# Antibody edits against regulator of microtubule dynamics protein 1

A glutamate near the end of a helix, with leucines close by on either side, is the landmark of this site on regulator of microtubule dynamics protein 1 from Strongyloidea. The binder was an antibody Fv, and each trial made one edit to the best design so far. All structures and effects on binding described here were computed, not measured.

Target sequence: METTIKQFAVVEIGGGNDIGSSESISDPAILKRSPSPTERLGWLYRAALTCYNEGCSEDIESNRLHWLRKARDYALEAHELEPTDVEVLSLLCSSTGKLAEDSSSLDKVKYGFEFQKYLDRAIALRADSYEFLHMRGRFQYQVLFQSN

Starting design: VH: EVQLQESGPSLVKPSQTLSLTCSVTGDSVTSQKRSWIRKFPGNKLEYMGRITYTGILAYHPSLKSRISITRDTSKNQHYLQLSSVTTEDTATYYCANEDLDYWGEGTLVTVSA VL: DIVLTQSPATLSVTPGDSVSLSCRASQSVKNLLHWYQQKSHESPRLLIKYVSTLASGIPSRFSGSGSGTDFTLSINSVETEDFGMYFCQQSGLSIGTFGGGTKLEIK

Modelled complex:
Amino acid sequence: METTIKQFAVVEIGGGNDIGSSESISDPAILKRSPSPTERLGWLYRAALTCYNEGCSEDIESNRLHWLRKARDYALEAHELEPTDVEVLSLLCSSTGKLAEDSSSLDKVKYGFEFQKYLDRAIALRADSYEFLHMRGRFQYQVLFQSN
Amino acid sequence: EVQLQESGPSLVKPSQTLSLTCSVTGDSVTSQKRSWIRKFPGNKLEYMGRITYTGILAYHPSLKSRISITRDTSKNQHYLQLSSVTTEDTATYYCANEDLDYWGEGTLVTVSA
Amino acid sequence: DIVLTQSPATLSVTPGDSVSLSCRASQSVKNLLHWYQQKSHESPRLLIKYVSTLASGIPSRFSGSGSGTDFTLSINSVETEDFGMYFCQQSGLSIGTFGGGTKLEIK
């Protein structure tokens, strides 16, 4: 059940909110006015970050990949809403990069291509970002040495 | 290699709905969002709209009331519907992938009484 | 809405000439600006992505520069296969927009 992340950001308009609880309330946004794109973006980013952190701390591989896919899906939706948000792109790159490292077979290739695509967009926005340039260097190293 | 192919009628009467299909082959490792672009007589390009990986739609504001983009990922196909067409909708219609680096061959659609 | 204005509308040159094509945006598109070539009876082809990065297979005589609102495509020593239409395109919005195009034609 992926429609509920631990906490619904939509109900937190104008105030601090707890993203750590996602169960049960799958539709509080229906009971209020439709969220603005900015409000939706904020919720998606926090949901993606929560899923990413959960995935990074998960020891069981199938559970880890499940959380990372959720993180990628939420971050991608956020990116589609605001294509120039660098924080969203950073999280999208981290999620797809981790998926490319941890996935196997066709999924590894798929996420590797996605990672490079989103990283290109990020660098187009922040050409001298040490974070993004470091990500590029690390990925190229893994491709070179893991290809044997 | 990725191949995109538009298909549909080449002649449509005014007030009818134009329906086109984009079939994708060779794209076996990634699902990609698809865009529709048209080229008018006079060599002007218009980005009509697109559907993303997650199903998020965006349409050109001038077309928003008449356009519908849908997909069937199991068939690897994307669809364009443009309702209430006029002769001003005569154009070559292209489908393209997310970054517009792969384009179909295009299909000329003439809207004529 | 972001409007991309390309100039000149037509540029007549002899093979071997070097040329520059202008694209100006009505508001900043940062570096999310791309260039396409379209020859008669062909589909558009990506030339340059993100202002200055050559797409795969594009000859080094093509180059791009600029940022924000003012962008240039340069062709060093035009070859006969370079004649056709050139379009800029921005991807900073959910709906990309194209410039009006510049026709590069033989003098």

Residues are numbered sequentially along each chain, not by an antibody scheme. Binder residues are marked heavy or light, and all others belong to the target.

## Trial 1: light N31L

Light N31L, in CDR-L1, was predicted to boost binding over the starting design and was carried forward. The starting antibody could not be placed reliably on the target. After the edit, light Leu31 lay against Ala124, and their backbones shared a hydrogen bond. Asparagine has the same backbone groups, so the advantage probably came from a moderately sized nonpolar side chain that settled against the alanine and helped position the loop.

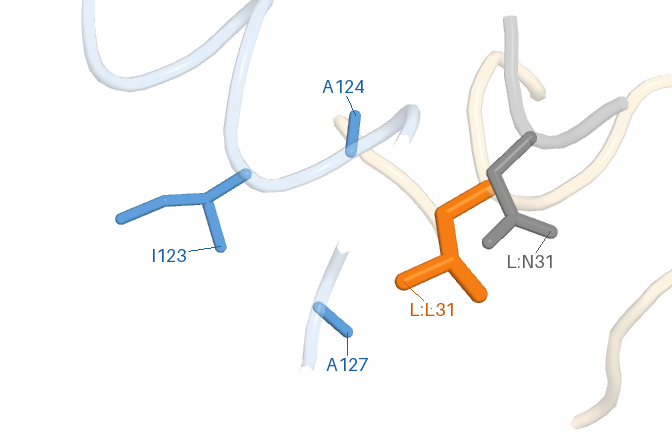
Light N31L near target Ile123, Ala124 and Ala127, with the old side chain in gray, the new one in orange and target residues in blue. In every panel, a dashed line is a polar contact in that particular model; the text goes by what most predictions agree on, which may be fewer bonds.

## Trial 2: light Y50K

In CDR-L2, light Y50K was predicted to diminish binding sharply, and it was dropped. Light Tyr50 had rested against Asp120, Arg121 and Ala124, whereas the lysine variant had no dependable binding arrangement. A broad aromatic ring can cover an alanine and the carbon portions of charged side chains together. A thin, charged lysine probably could not supply that surface.

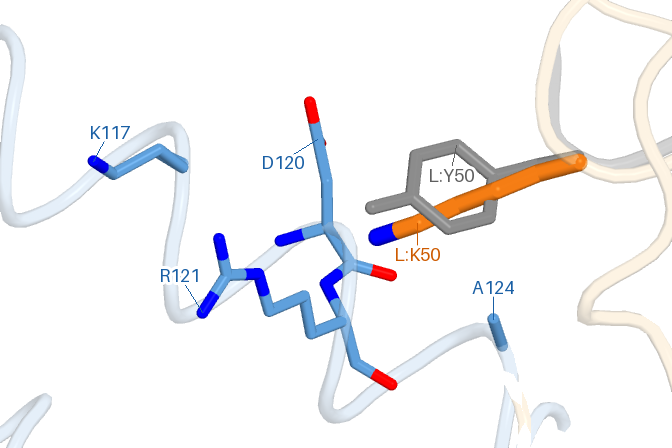
Light Y50K laid onto the earlier design's pose, with target Lys117, Asp120, Arg121 and Ala124.

## Trial 3: light L93G

The prediction for light L93G, in CDR-L3, was a boost in binding, and the edit was kept. Light Leu93 had made no consistent contact with the target, and light Gly93 only grazed Pro83. These contacts do not explain the gain, although removing the side chain may have let the loop adopt a more suitable shape.

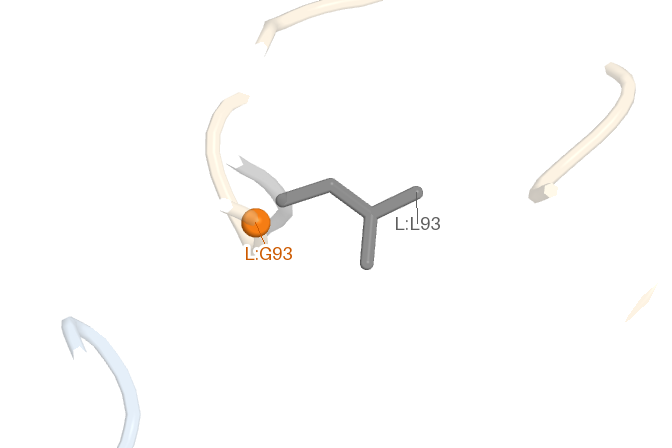
Light L93G, with no target residue close enough to be drawn.

## Trial 4: light S94L

Light S94L, at the next position in CDR-L3, was predicted to boost binding and became part of the best design so far. Light Ser94 had hardly reached Pro83, but light Leu94 packed against it, and the antibody shifted on the target. Proline's nonpolar ring is a reasonable partner for leucine, so the fuller contact may have helped in this version of the interface.

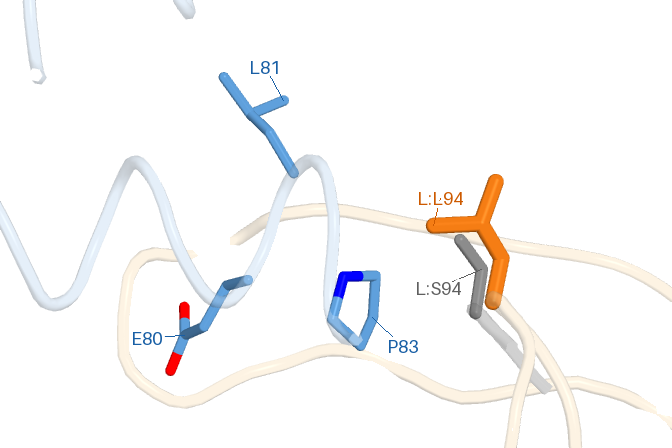
Light S94L beside target Glu80, Leu81 and Pro83.

## Trial 5: heavy T52V

Heavy T52V, in CDR-H2, was predicted to diminish binding, so the threonine stayed. Heavy Thr52 had both packed against Glu80 and hydrogen-bonded to it. Heavy Val52 kept only the packing, the pose moved, and heavy Thr54 lost its own packing against Glu80. Valine has nearly the shape of threonine, with a methyl in place of the hydroxyl, which points to the missing hydrogen bond as the likely cost.

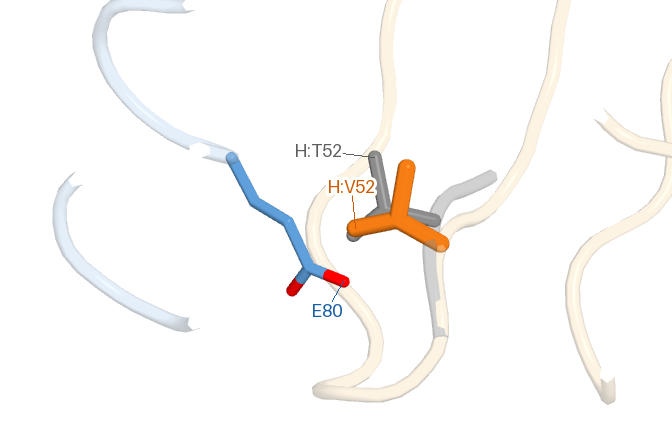
Heavy T52V next to target Glu80.

## Trial 6: light L31W

With light L31W, predicted binding was greatly diminished, and the edit was discarded. Light Leu31 had provided packing and a backbone hydrogen bond at Ala124, but no reliable pose emerged with tryptophan. A bond between backbones requires the loop to come close to the helix, and the large indole ring probably prevented that approach.

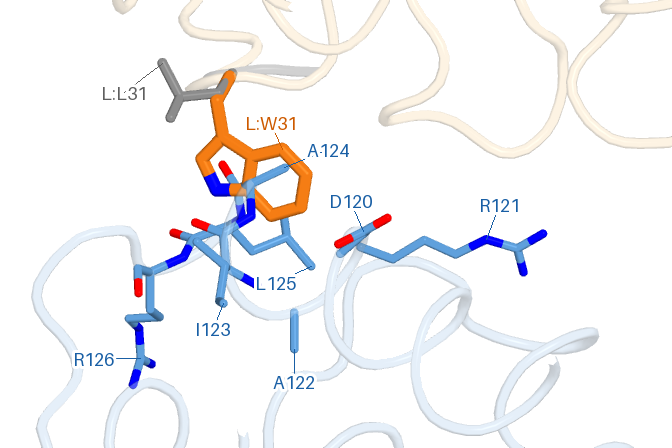
Light L31W laid onto the earlier design's pose, with target residues Asp120 through Arg126.

## Trial 7: light L32F

Light L32F, in CDR-L1, was predicted to diminish binding and was not kept. Light Phe32 lay against Ala124 and Leu125, as the leucine had, but the antibody moved. Heavy Asp99 gained a contact with Lys117, while light Lys30 came away from Leu125 and light Leu31 lost its backbone hydrogen bond to Ala124. The larger ring seems to have kept its own partners at the expense of its neighbours' contacts.

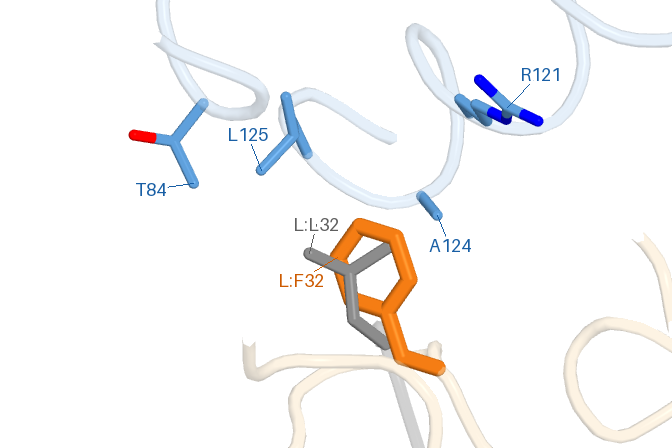
Light L32F among target Thr84, Arg121, Ala124 and Leu125.

## Trial 8: light L31F

Light L31F was predicted to diminish binding severely, leaving leucine in place. The contacts of light Leu31 with Ala124 gave way to a complex with no well-defined arrangement. Phenylalanine and tryptophan are both hydrophobic, so nonpolar character alone was apparently insufficient. The position seemed to suit a branched aliphatic side chain and to leave too little room for a rigid ring.

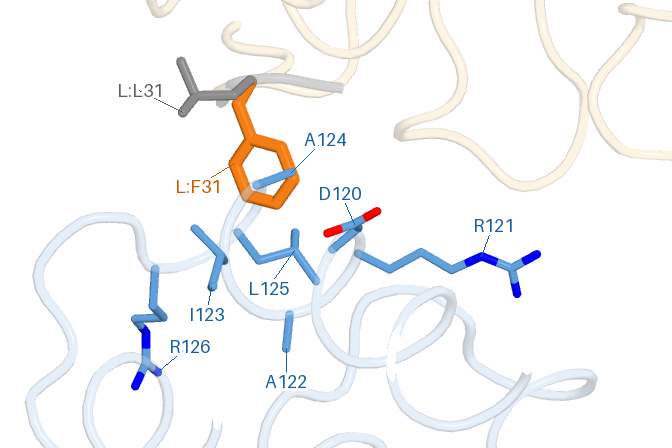
Light L31F laid onto the earlier design's pose, alongside target residues Asp120 through Arg126.

## Trial 9: light L94Y

For light L94Y, the computed effect was diminished binding, and the best design so far was unchanged. Light Leu94 had leaned on Pro83, whereas light Tyr94 found no lasting contact and the pose shifted. Aromatic rings often stack well on proline, but here the longer, stiffer side chain may have been unable to meet it at a suitable angle.

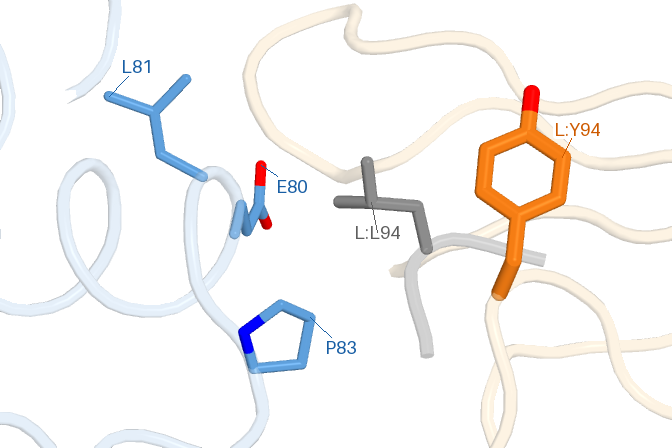
Light L94Y with target Glu80, Leu81 and Pro83.

## Trial 10: light K30W

Light K30W, in CDR-L1, was predicted to diminish binding by a wide margin and was set aside. Light Lys30 had packed against Leu125, presumably through the carbon stretch of its side chain. The tryptophan variant could not be positioned with confidence. Lysine can touch a nonpolar residue while bending its charged tip toward water, and a bulky indole probably could not fit the same space.

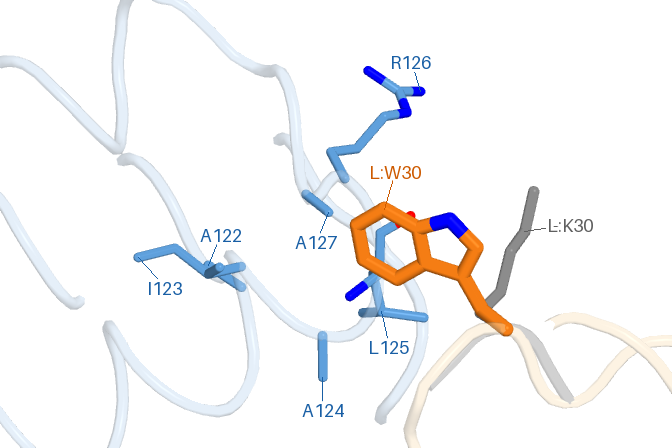
Light K30W laid onto the earlier design's pose, with target residues Ala122 through Ala127.

## Trial 11: heavy Y53Q

Heavy Y53Q, in CDR-H2, was predicted to boost binding greatly and was carried forward. Heavy Tyr53 had packed against Leu76 and made a backbone hydrogen bond to Glu80. Heavy Gln53 preserved both interactions and, with a shift in pose, added a hydrogen bond to Arg72.

Glutamine's methylene groups can lie against a leucine while its amide oxygen accepts a hydrogen bond from arginine. That combination probably suited this helix, where charged and nonpolar residues sit on successive turns.

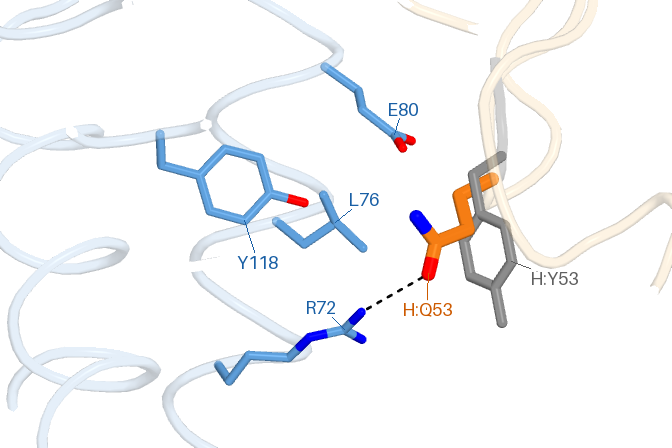
Heavy Y53Q with target Arg72, Leu76, Glu80 and Tyr118.

## Trial 12: light L94S

Light L94S was predicted to leave binding about the same, and the leucine was retained. Where light Leu94 had packed against Pro83, light Ser94 only brushed Glu80 and Pro83. This reversed the edit of trial 4 without giving back its gain. One possible reason is that the contact with the proline mattered less once heavy Gln53 was present and the pose had changed.

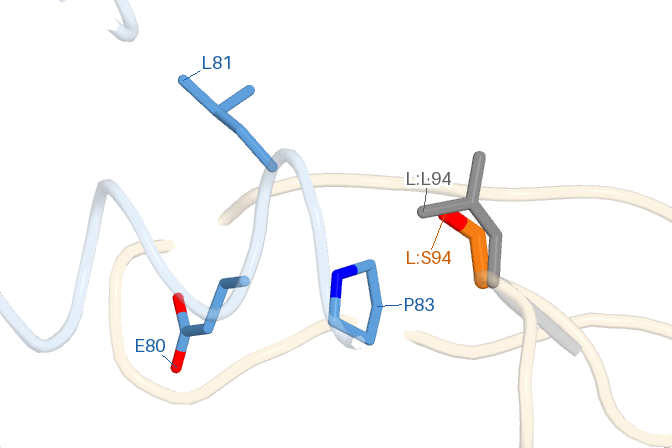
Light L94S near target Glu80, Leu81 and Pro83.

## Trial 13: heavy T52I

Heavy T52I was predicted to diminish binding steeply and was rejected. Heavy Ile52 lay against Leu76, Glu77 and Glu80 but lacked the threonine's hydrogen bond to Glu80. In the altered pose, heavy Lys33 and heavy Arg50 formed salt bridges with Glu80, and heavy Gln53 hydrogen-bonded to Tyr118. However, heavy Gln53 lost both its bond to Arg72 and its backbone bond to Glu80, and heavy Thr54 left Leu76.

The new contacts evidently did not compensate. As with valine, removing the hydroxyl appears to have unsettled the way the loop sat on the helix, and isoleucine's extra bulk may have added to the disruption.

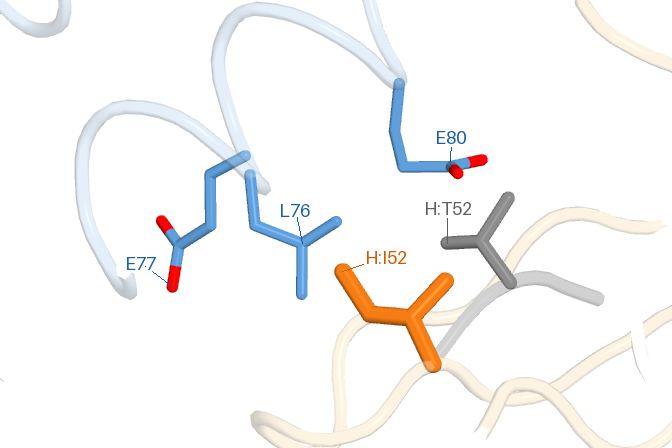
Heavy T52I beside target Leu76, Glu77 and Glu80.

## Trial 14: heavy T54I

After heavy T54I, in CDR-H2, predicted binding was much diminished, so the edit went no further. Heavy Thr54 had packed against Leu76, Glu77 and Glu80, and had hydrogen-bonded to Glu80 through both backbone and side chain. Heavy Ile54 kept the backbone bond and its packing against the glutamates, but lost the side-chain bond and the contact with Leu76. Heavy Gln53 also lost its bond to Arg72. A small hydroxyl-bearing residue here probably both held Glu80 and kept its neighbour aligned.

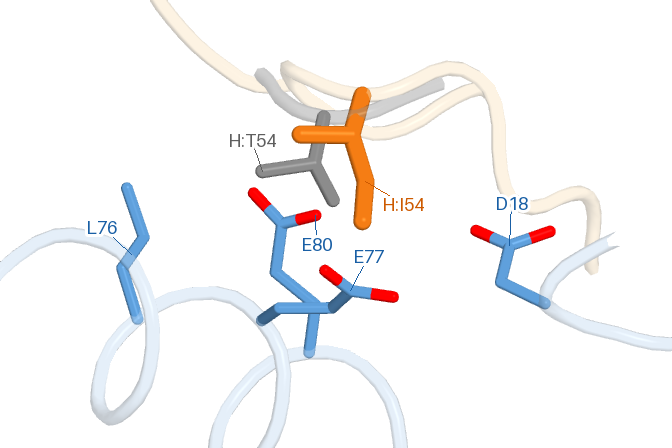
Heavy T54I with target Asp18, Leu76, Glu77 and Glu80.

## Trial 15: light Y50E

Light Y50E was predicted to diminish binding drastically, and the tyrosine remained. Light Tyr50 had covered Asp120, Arg121 and Ala124, while the glutamate variant yielded no trustworthy pose. Glutamate might in principle pair with Arg121, just as lysine might with Asp120. Since both charges fared so poorly, loss of the ring's packing surface is the simplest inference.

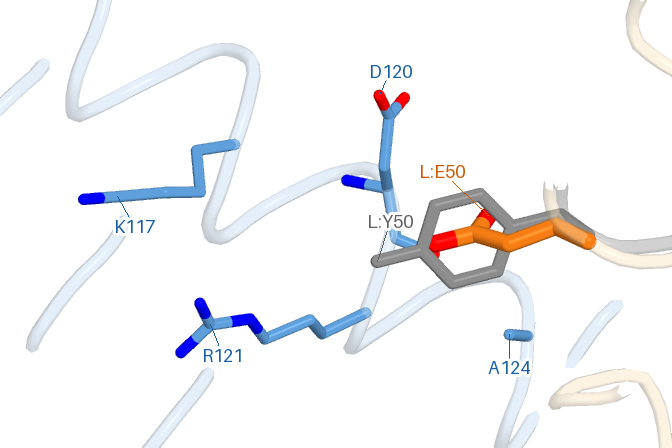
Light Y50E laid onto the earlier design's pose, with target Lys117, Asp120, Arg121 and Ala124.

## The final design

The best design overall came from trial 11 and combined light N31L+L93G+S94L with heavy Y53Q. It was predicted to bind far better than the starting design, and its interface was modelled with confidence.

Final design: VH: EVQLQESGPSLVKPSQTLSLTCSVTGDSVTSQKRSWIRKFPGNKLEYMGRITQTGILAYHPSLKSRISITRDTSKNQHYLQLSSVTTEDTATYYCANEDLDYWGEGTLVTVSA VL: DIVLTQSPATLSVTPGDSVSLSCRASQSVKLLLHWYQQKSHESPRLLIKYVSTLASGIPSRFSGSGSGTDFTLSINSVETEDFGMYFCQQSGGLIGTFGGGTKLEIK

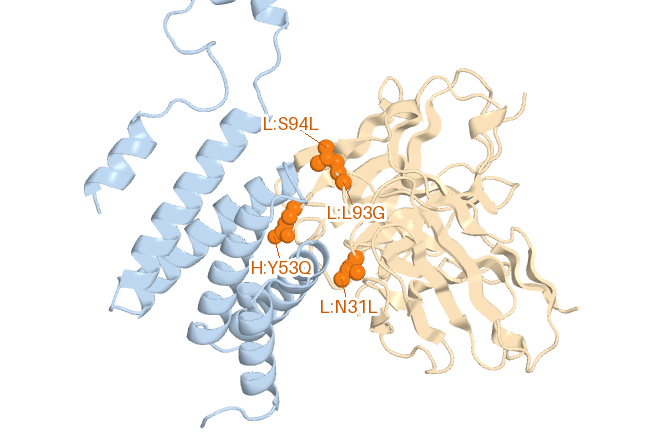
The whole final complex, with the target in pale blue, the binder in pale orange and the side chains that differ from the start as orange spheres.

## What this target wants from a binder

Along the helix bearing Glu80, the predictions favored polar side chains in CDR-H2. Heavy Thr52 and heavy Thr54 offered hydroxyls to Glu80, and heavy Gln53 reached Arg72 while lying against Leu76. Heavy Ile56 packed against Glu80 and Leu81, though no trial tested it.

Around Ala124 and Leu125, the predictions favored closely sized packing: leucines at light 31 and 32, a flexible lysine at light 30, and the ring of light Tyr50. Nearby, heavy Glu98 formed salt bridges with Lys117 and Arg121, and heavy Asp99 with Arg121. This suggests a role for acidic residues in CDR-H3, although neither was edited. In CDR-L3, glycine was preferred to leucine at light 93, while leucine and serine did about equally well at light 94 in the final setting.

The predictions argued against replacing either threonine with a purely nonpolar residue, putting a charge at light 50, or introducing aromatic bulk at light 30, 31, 32 or 94.